# Mutational analysis of a minibinder against a PemK/MazF family toxin

The target was a type II toxin-antitoxin system PemK/MazF family toxin from Lactobacillaceae.

Target sequence: MVLSGLRQGDIIMLDNAPKPEHNHEQKGYRPWLVVSDPFLTVVTPFAWVIPFTSEEKIFPTVVKWDGKKEGTITKGTLLVEQMTSLDLENRQYKIVDHVDHIPQQVFRNIVSILGI

Starting minibinder sequence: DEGDTIKELAFKIGLLSFAITVVEDDMKTAGGEEYEALKAKLDRLEARLAELIQILIAKAAAQ

Structure prediction before any mutation:
Amino acid sequence: MVLSGLRQGDIIMLDNAPKPEHNHEQKGYRPWLVVSDPFLTVVTPFAWVIPFTSEEKIFPTVVKWDGKKEGTITKGTLLVEQMTSLDLENRQYKIVDHVDHIPQQVFRNIVSILGI
Amino acid sequence: DEGDTIKELAFKIGLLSFAITVVEDDMKTAGGEEYEALKAKLDRLEARLAELIQILIAKAAAQ
């Protein structure tokens, strides 16, 4: 198992730096939602992750995350359009939360953004 | 596909997995012709997923 102990629905803390100063992507140490299928974490070092932000965003692609509703300490807004594939074997990260069921709207937004 | 890297295959597998999840969810409230169309789509997606998984397994074993 390449990424042992990492599951779909985990919320991990990591810093996706360094990035160019003028990059519009989210920077800094922040929570990320793991959305990749468990099969991928068994056979590859990669995971698909979506960053959270505490900033209020009104883009049609984002998903509001109510920590109380979801049962997590983590709260804010998921920036689905900033989903990325990260090599987590070579990154420091810490699992800080988990949800058994990712809200379906997250998957619908992924599919919509990718046109699949 | 057999020419794809492991990263490229994982990407394609992930996309199919997302699409399957959405189709399965849509089927929960579908009936009649809509359900049959979704089932046909699901079958195609699952067949493609199985194909990519076999290629990925073979490529990983060669490393």

All structures and outcomes described here were predicted by computation, and none was measured.

## 1. F18P

Phe18, in the binder's first helix, was replaced with proline. Its contacts were unknown, because the starting design could not be placed reliably on the target. The prediction for F18P was a setback, and the starting sequence remained the working design. The variant's placement was also uncertain. Proline lacks the backbone amide hydrogen needed within a helix, so it may have distorted the fold.

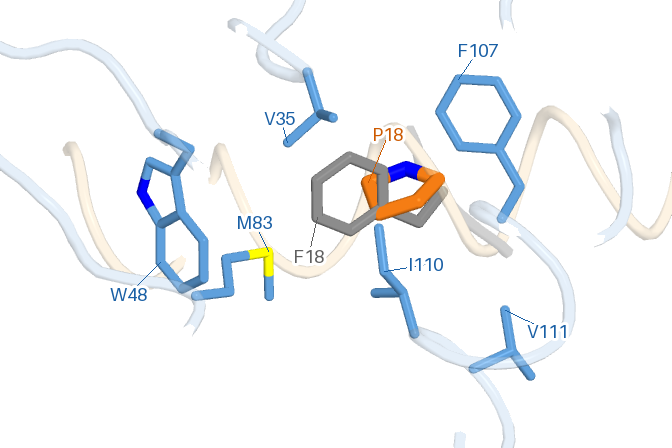
F18P is shown with the old side chain in gray, the new one in orange, and target residues Val35, Trp48, Met83, Phe107, Ile110 and Val111 in blue. Throughout, dashed lines are the polar contacts of just the one model drawn; the discussion ignores those that don't recur across predictions.

## 2. V22S

Binder Val22, a first-helix residue with no assignable contacts, became serine. Following V22S, the binder was predicted to bind more weakly, and valine was kept. No dependable binding geometry emerged. Serine is smaller and more polar than valine, so lost hydrophobic surface was a possible cause.

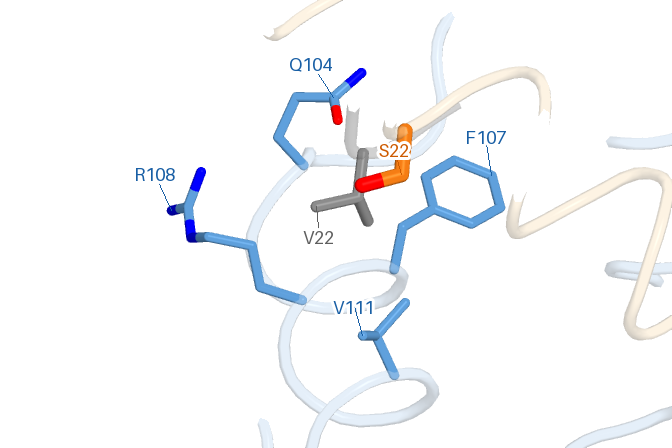
V22S is shown with target Gln104, Phe107, Arg108 and Val111.

## 3. D26Y

Tyrosine replaced Asp26 in the binder's first helix, where the original partners were likewise undetermined. Relative to the working design, D26Y made the modelled interaction weaker and was dropped. The mutation exchanged a small acidic group for a bulky neutral ring, but the complex was too uncertain to show whether charge or size mattered.

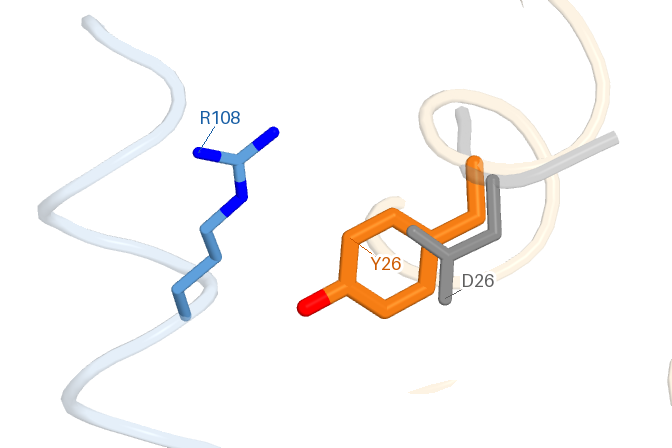
D26Y is shown beside target Arg108.

## 4. F18D

Binder Phe18, still without established contacts, was changed to aspartate. F18D was predicted to be detrimental to binding, and phenylalanine stayed. The variant had no reliable orientation on the target. Since proline and aspartate both fared worse, the position may have needed a large hydrophobic side chain, although both are also poor helix formers.

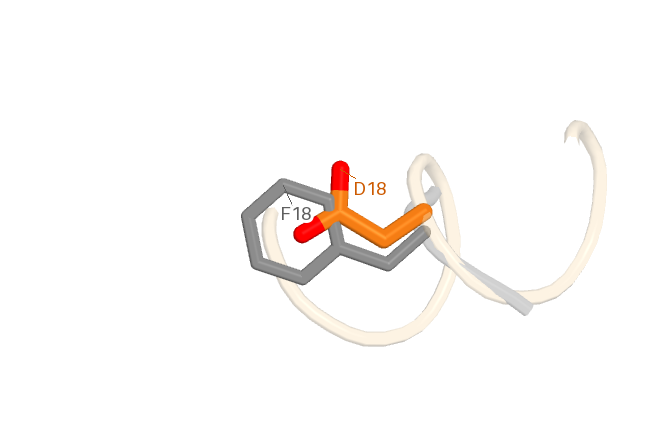
F18D is shown with the old binder laid onto the new pose and no target residue close enough to be drawn.

## 5. S17A

Ser17 in the binder's first helix, whose partners could not be identified, was replaced with alanine. Predicted binding under S17A was impaired, so serine was retained. The variant yielded no trustworthy contacts. Alanine generally favors helices, which made loss of the serine hydroxyl a more plausible cause than damage to the fold.

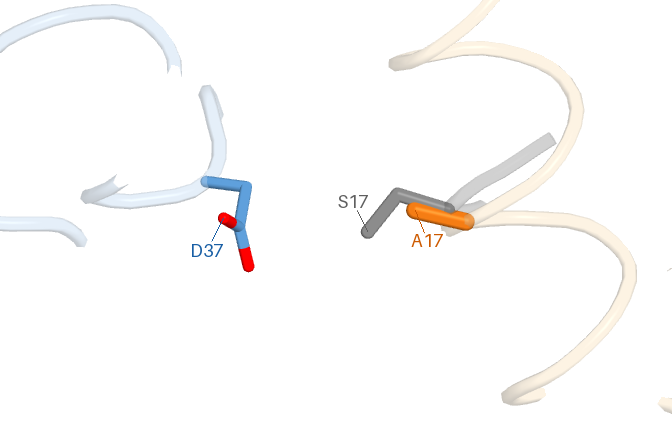
S17A is shown beside target Asp37.

## 6. V22M

Binder Val22, with its contacts still unresolved, was changed to the longer, more flexible methionine. Computed binding deteriorated versus the working design, and V22M was discarded. The binding geometry remained uncertain. Taken with V22S, the result suggested a preference for a side chain that was both compact and hydrophobic.

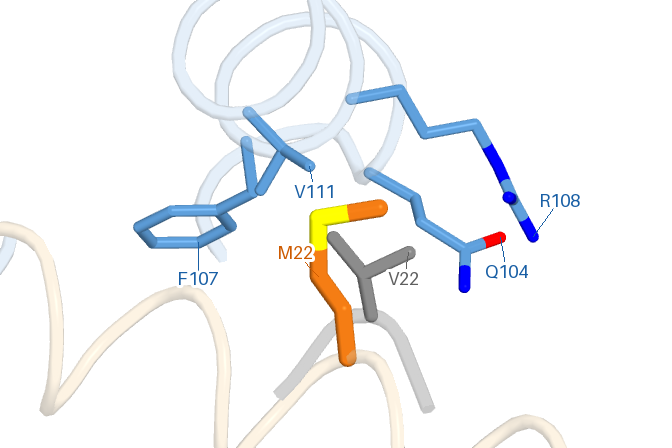
V22M is shown with target Gln104, Phe107, Arg108 and Val111.

## 7. T21Y

Tyrosine was substituted for Thr21, another residue of the binder's first helix without defined partners. T21Y amounted to a predicted setback and was not kept. The large ring may have been hard to accommodate, but the variant could not be positioned well enough to confirm this.

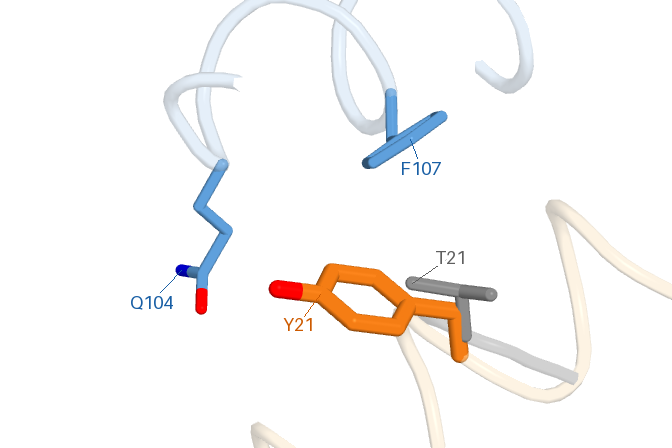
T21Y is shown with target Gln104 and Phe107.

## 8. I53R

Ile53, in the binder's second helix, was replaced with arginine. No contacts could be assigned to the isoleucine. Following I53R, the binder was predicted to bind far more strongly, and this variant became the working design.

The complex now had a well-defined arrangement, in which binder Arg53 formed a salt bridge with target Asp37 and lay against target Phe39. Arginine probably suited this site because its long side chain could cover an aromatic ring while bringing positive charge near an acidic residue. Isoleucine offered only hydrophobic surface.

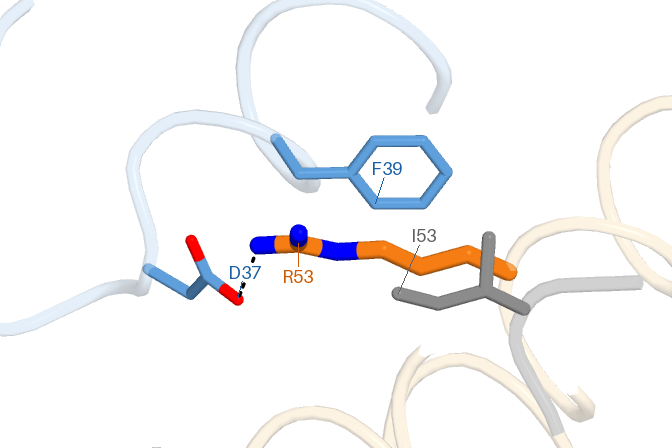
I53R is shown with target Asp37 and Phe39.

## 9. T21S

Binder Thr21 was shortened to serine. In the working design, it made a backbone hydrogen bond to target Gln104 and rested against target Phe107. T21S made the modelled interaction much weaker and was rejected.

Ser21 still hydrogen-bonded to Gln104 and contacted Phe107, but binder Phe18 lost its contact with target Trp48. The threonine methyl group may have helped seat the helix, although the similar local contacts did not readily explain so large a loss. With tyrosine also unfavorable in the starting design, the position appeared sensitive to shape.

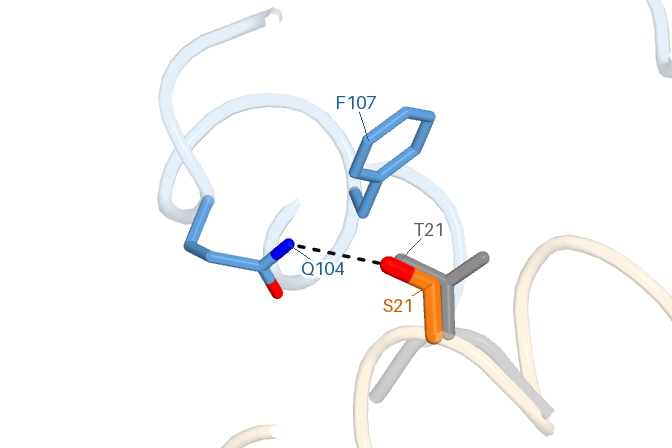
T21S is shown with target Gln104 and Phe107.

## 10. I6V/R53M

This variant shortened binder Ile6 to valine and replaced binder Arg53 with methionine. Ile6, in the first helix, had only grazed target Thr44, whereas Arg53 engaged target Asp37 and Phe39. The pair was predicted to be detrimental to binding, and neither mutation was carried forward.

Val6 made marginal contact with target Thr44 and Phe46. Met53 stayed against Phe39 but could not form the salt bridge. Loss of positive charge near Asp37 was a plausible cause, though a contribution from I6V could not be excluded.

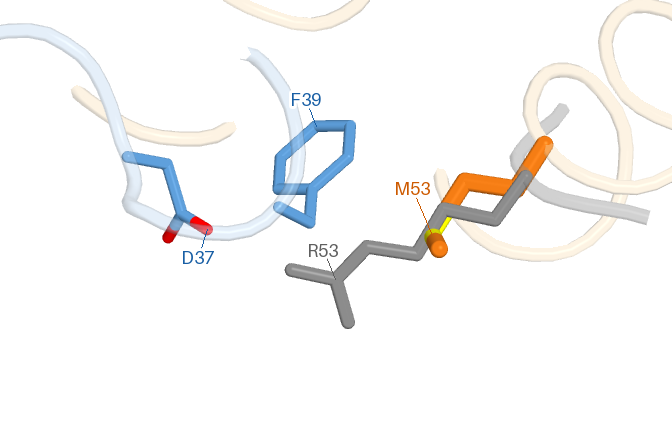
The R53M mutation is shown with target Asp37 and Phe39.

## 11. R53K

Lysine replaced binder Arg53, the residue that paired with target Asp37 and covered target Phe39. Predicted binding under R53K was essentially preserved, and the working design kept arginine.

Lys53 maintained the contact with Phe39 but showed no salt bridge, so that specific pairing appeared dispensable. A long, positively charged side chain near the acidic residue may have been sufficient, a reading consistent with the poorer results for the designs carrying isoleucine or methionine.

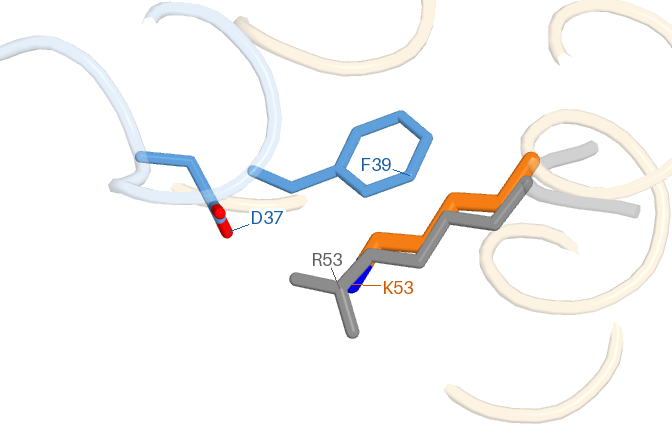
R53K is shown with target Asp37 and Phe39.

## 12. F11I

Phe11, which lay against target Trp48 from the binder's first helix, was changed to isoleucine. Computed binding held roughly steady versus the working design, and F11I was not adopted. Ile11 also contacted Trp48, suggesting that an aliphatic side chain could serve this part of the tryptophan surface about as well as an aromatic ring.

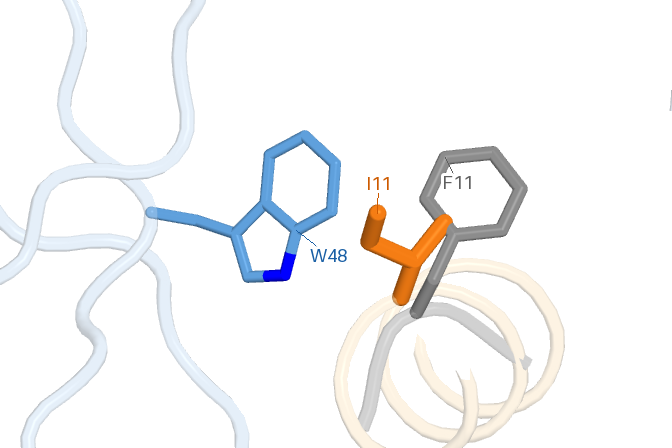
F11I is shown beside target Trp48.

## 13. A10Q

Ala10, in the binder's first helix, was enlarged to glutamine. The alanine had made only light contact with target Leu40, Thr44 and Trp48. The prediction for A10Q was a large setback, and alanine was retained.

Gln10 made fuller contact with target Leu40, Thr44 and Phe46, but this did not mean a better fit. The longer side chain may have crowded a closely fitting region, or placed its polar amide in largely hydrophobic surroundings without a hydrogen-bond partner.

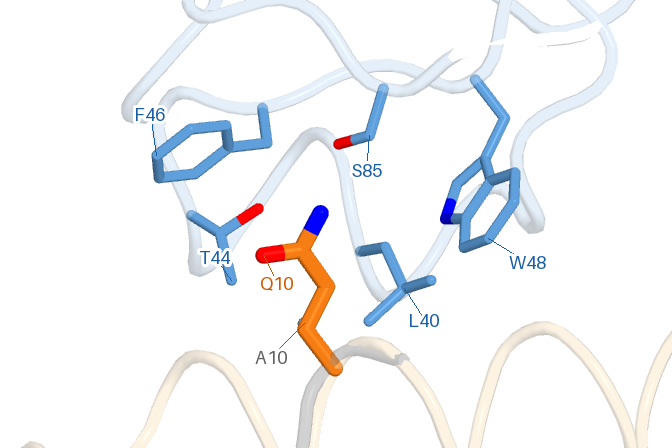
A10Q is shown with target Leu40, Thr44, Phe46, Trp48 and Ser85.

## 14. F11R/L49A

Binder Phe11 became arginine, and binder Leu49 became alanine. Phe11 had contacted target Trp48, while Leu49, in the second helix, had no consistent contact with the target. Following F11R/L49A, the binder was expected to bind more strongly, and both mutations joined I53R in the working design.

Arg11 lay against Trp48, and Ala49 still had no regular partner on the target. Arginine can interact favorably with a tryptophan ring through cation–π attraction, while alanine might have altered how the binder's helices fitted together. Neither mutation was tested alone, so the gain could not be assigned to either.

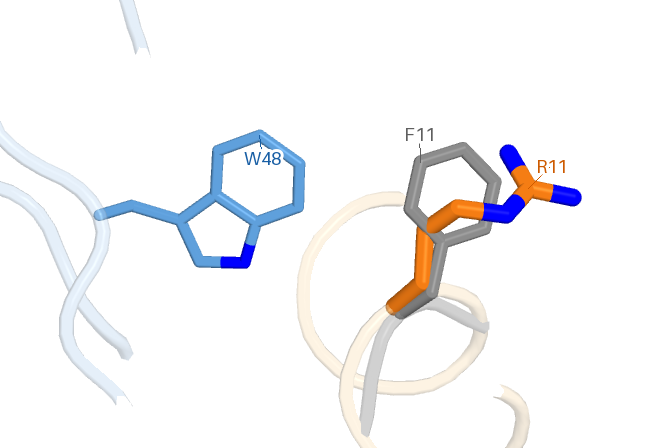
The F11R mutation is shown beside target Trp48.

## 15. S17F/R53E

Phenylalanine replaced binder Ser17, and glutamate replaced binder Arg53. Ser17 had sat against target Asp37 and hydrogen-bonded to it, while Arg53 formed a salt bridge with the same residue and contacted target Phe39. Relative to the working design, the pair made the modelled interaction far weaker and was discarded.

Phe17 contacted Asp37 and Phe39, and Glu53 remained against Phe39, but the hydrogen bond and salt bridge were gone. Binder Leu56 also lost its contact with Phe39. Asp37 was probably poorly served by a nonpolar ring and a nearby like charge, although the two effects could not be separated.

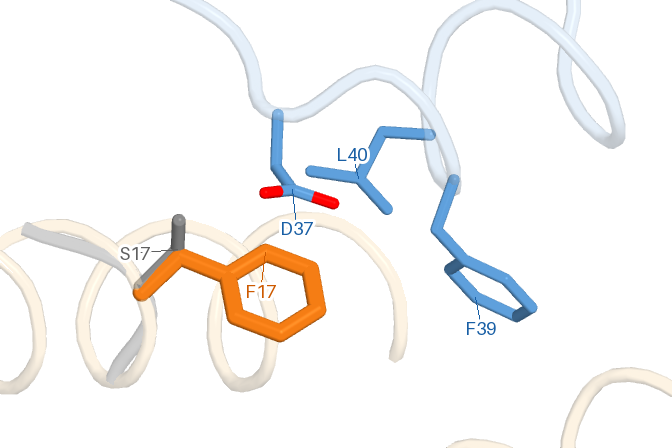
The S17F mutation is shown with target Asp37, Phe39 and Leu40.

## 16. L15H

Leu15, which made hydrophobic contact with target Ile116 from the binder's first helix, was replaced with histidine. L15H was predicted to be strongly detrimental to binding, and leucine was kept.

The variant could not be placed reliably on the target, so the contacts of His15 were unknown. A polar, rigid imidazole was probably a poor substitute for leucine against an aliphatic partner.

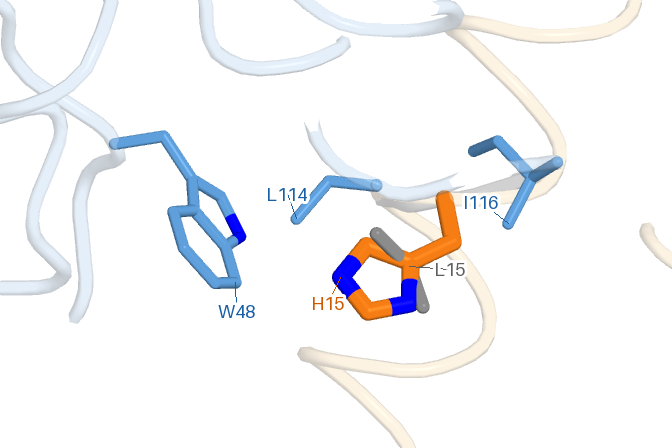
L15H is shown with the variant laid onto the earlier design's pose, near target Trp48, Leu114 and Ile116.

## 17. I57M

Ile57, a residue of the binder's second helix that rested against target Phe39, became methionine. Computed binding under I57M was about the same, and the working design was unchanged. Met57 kept the contact with Phe39 and also reached target Val43. Any benefit from that added surface may have been offset by the cost of ordering a more flexible side chain.

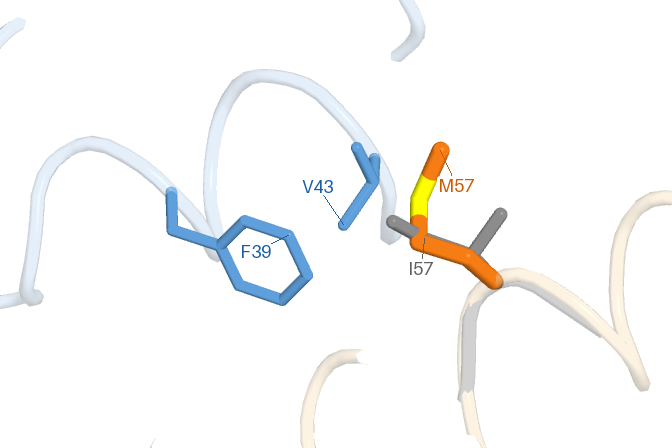
I57M is shown with target Phe39 and Val43.

## 18. G14Q

Gly14, in the binder's first helix, was replaced with glutamine. The glycine had only brushed target Leu40 and Trp48. Predicted binding improved greatly over the working design, and G14Q was adopted.

Gln14 fitted against target Ser36, Asp37, Leu40 and Trp48 and hydrogen-bonded to the backbone of Asp37. It probably filled space that glycine had left empty while satisfying its own amide, and it may also have stabilized the helix. The gain came even though binder Phe18 lost its contact with target Trp48 and binder Arg53 lost its salt bridge with target Asp37.

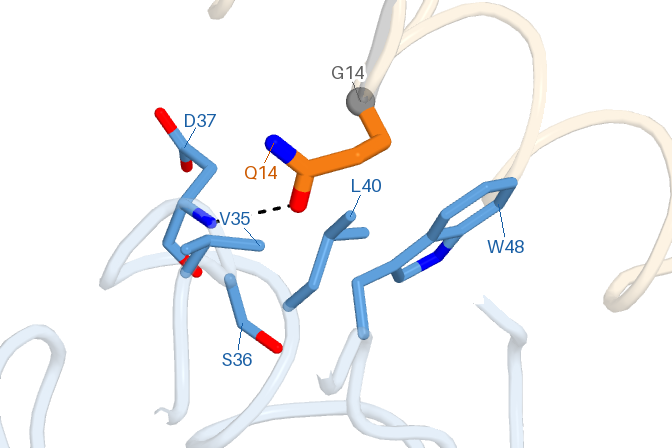
G14Q is shown with target Val35, Ser36, Asp37, Leu40 and Trp48.

## Final design and target preferences

The best design carried F11R/G14Q/L49A/I53R. Its interface was modelled with confidence, and its predicted binding was far better than that of the starting design.

Final sequence: DEGDTIKELARKIQLLSFAITVVEDDMKTAGGEEYEALKAKLDRLEARAAELRQILIAKAAAQ

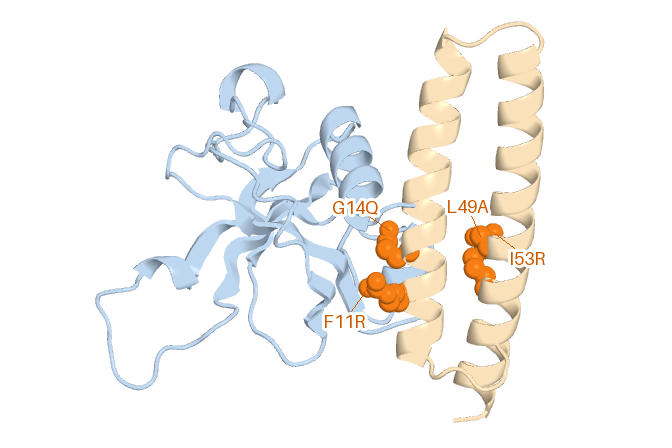
The whole final complex is shown with the target in pale blue, the binder in pale orange, and side chains that differ from the start as orange spheres.

The binder's first helix carried most of the modelled interface. Binder Lys7 lay against target Phe46, and binder Ile13 against target Phe39 and Leu40. Binder Phe18 sat among target Val35, Met83, Phe107 and Ile110, while binder Val22 met target Phe107, Arg108 and Val111. Binder Asp25 and Asp26 formed salt bridges with target Arg108. From the second helix, Arg53 and Ile57 covered target Phe39, and Leu56 contacted target Val43 and Thr44.

Against the target's hydrophobic surface, the predictions favored leucine at binder position 15, phenylalanine at 18, threonine at 21 and compact valine at 22. Around target Asp37, they favored hydrogen-bonding side chains, glutamine at binder position 14 and serine at 17, together with a long, positively charged residue at 53, even without a direct salt bridge. Aspartate was preferred to tyrosine at binder position 26, opposite target Arg108. Binder positions 11 and 57 were more tolerant, and arginine at 11 was supported only in combination with L49A.

The predictions argued against proline or aspartate at binder position 18, and against the polar replacements tried at 15 and 22. Neutral or acidic residues at 53 also appeared unfavorable, partly on the evidence of paired mutations. Added bulk depended on location: glutamine was strongly disfavored at binder position 10, where it gained only packing, and strongly favored at 14, where it also found a hydrogen-bond partner in the target backbone.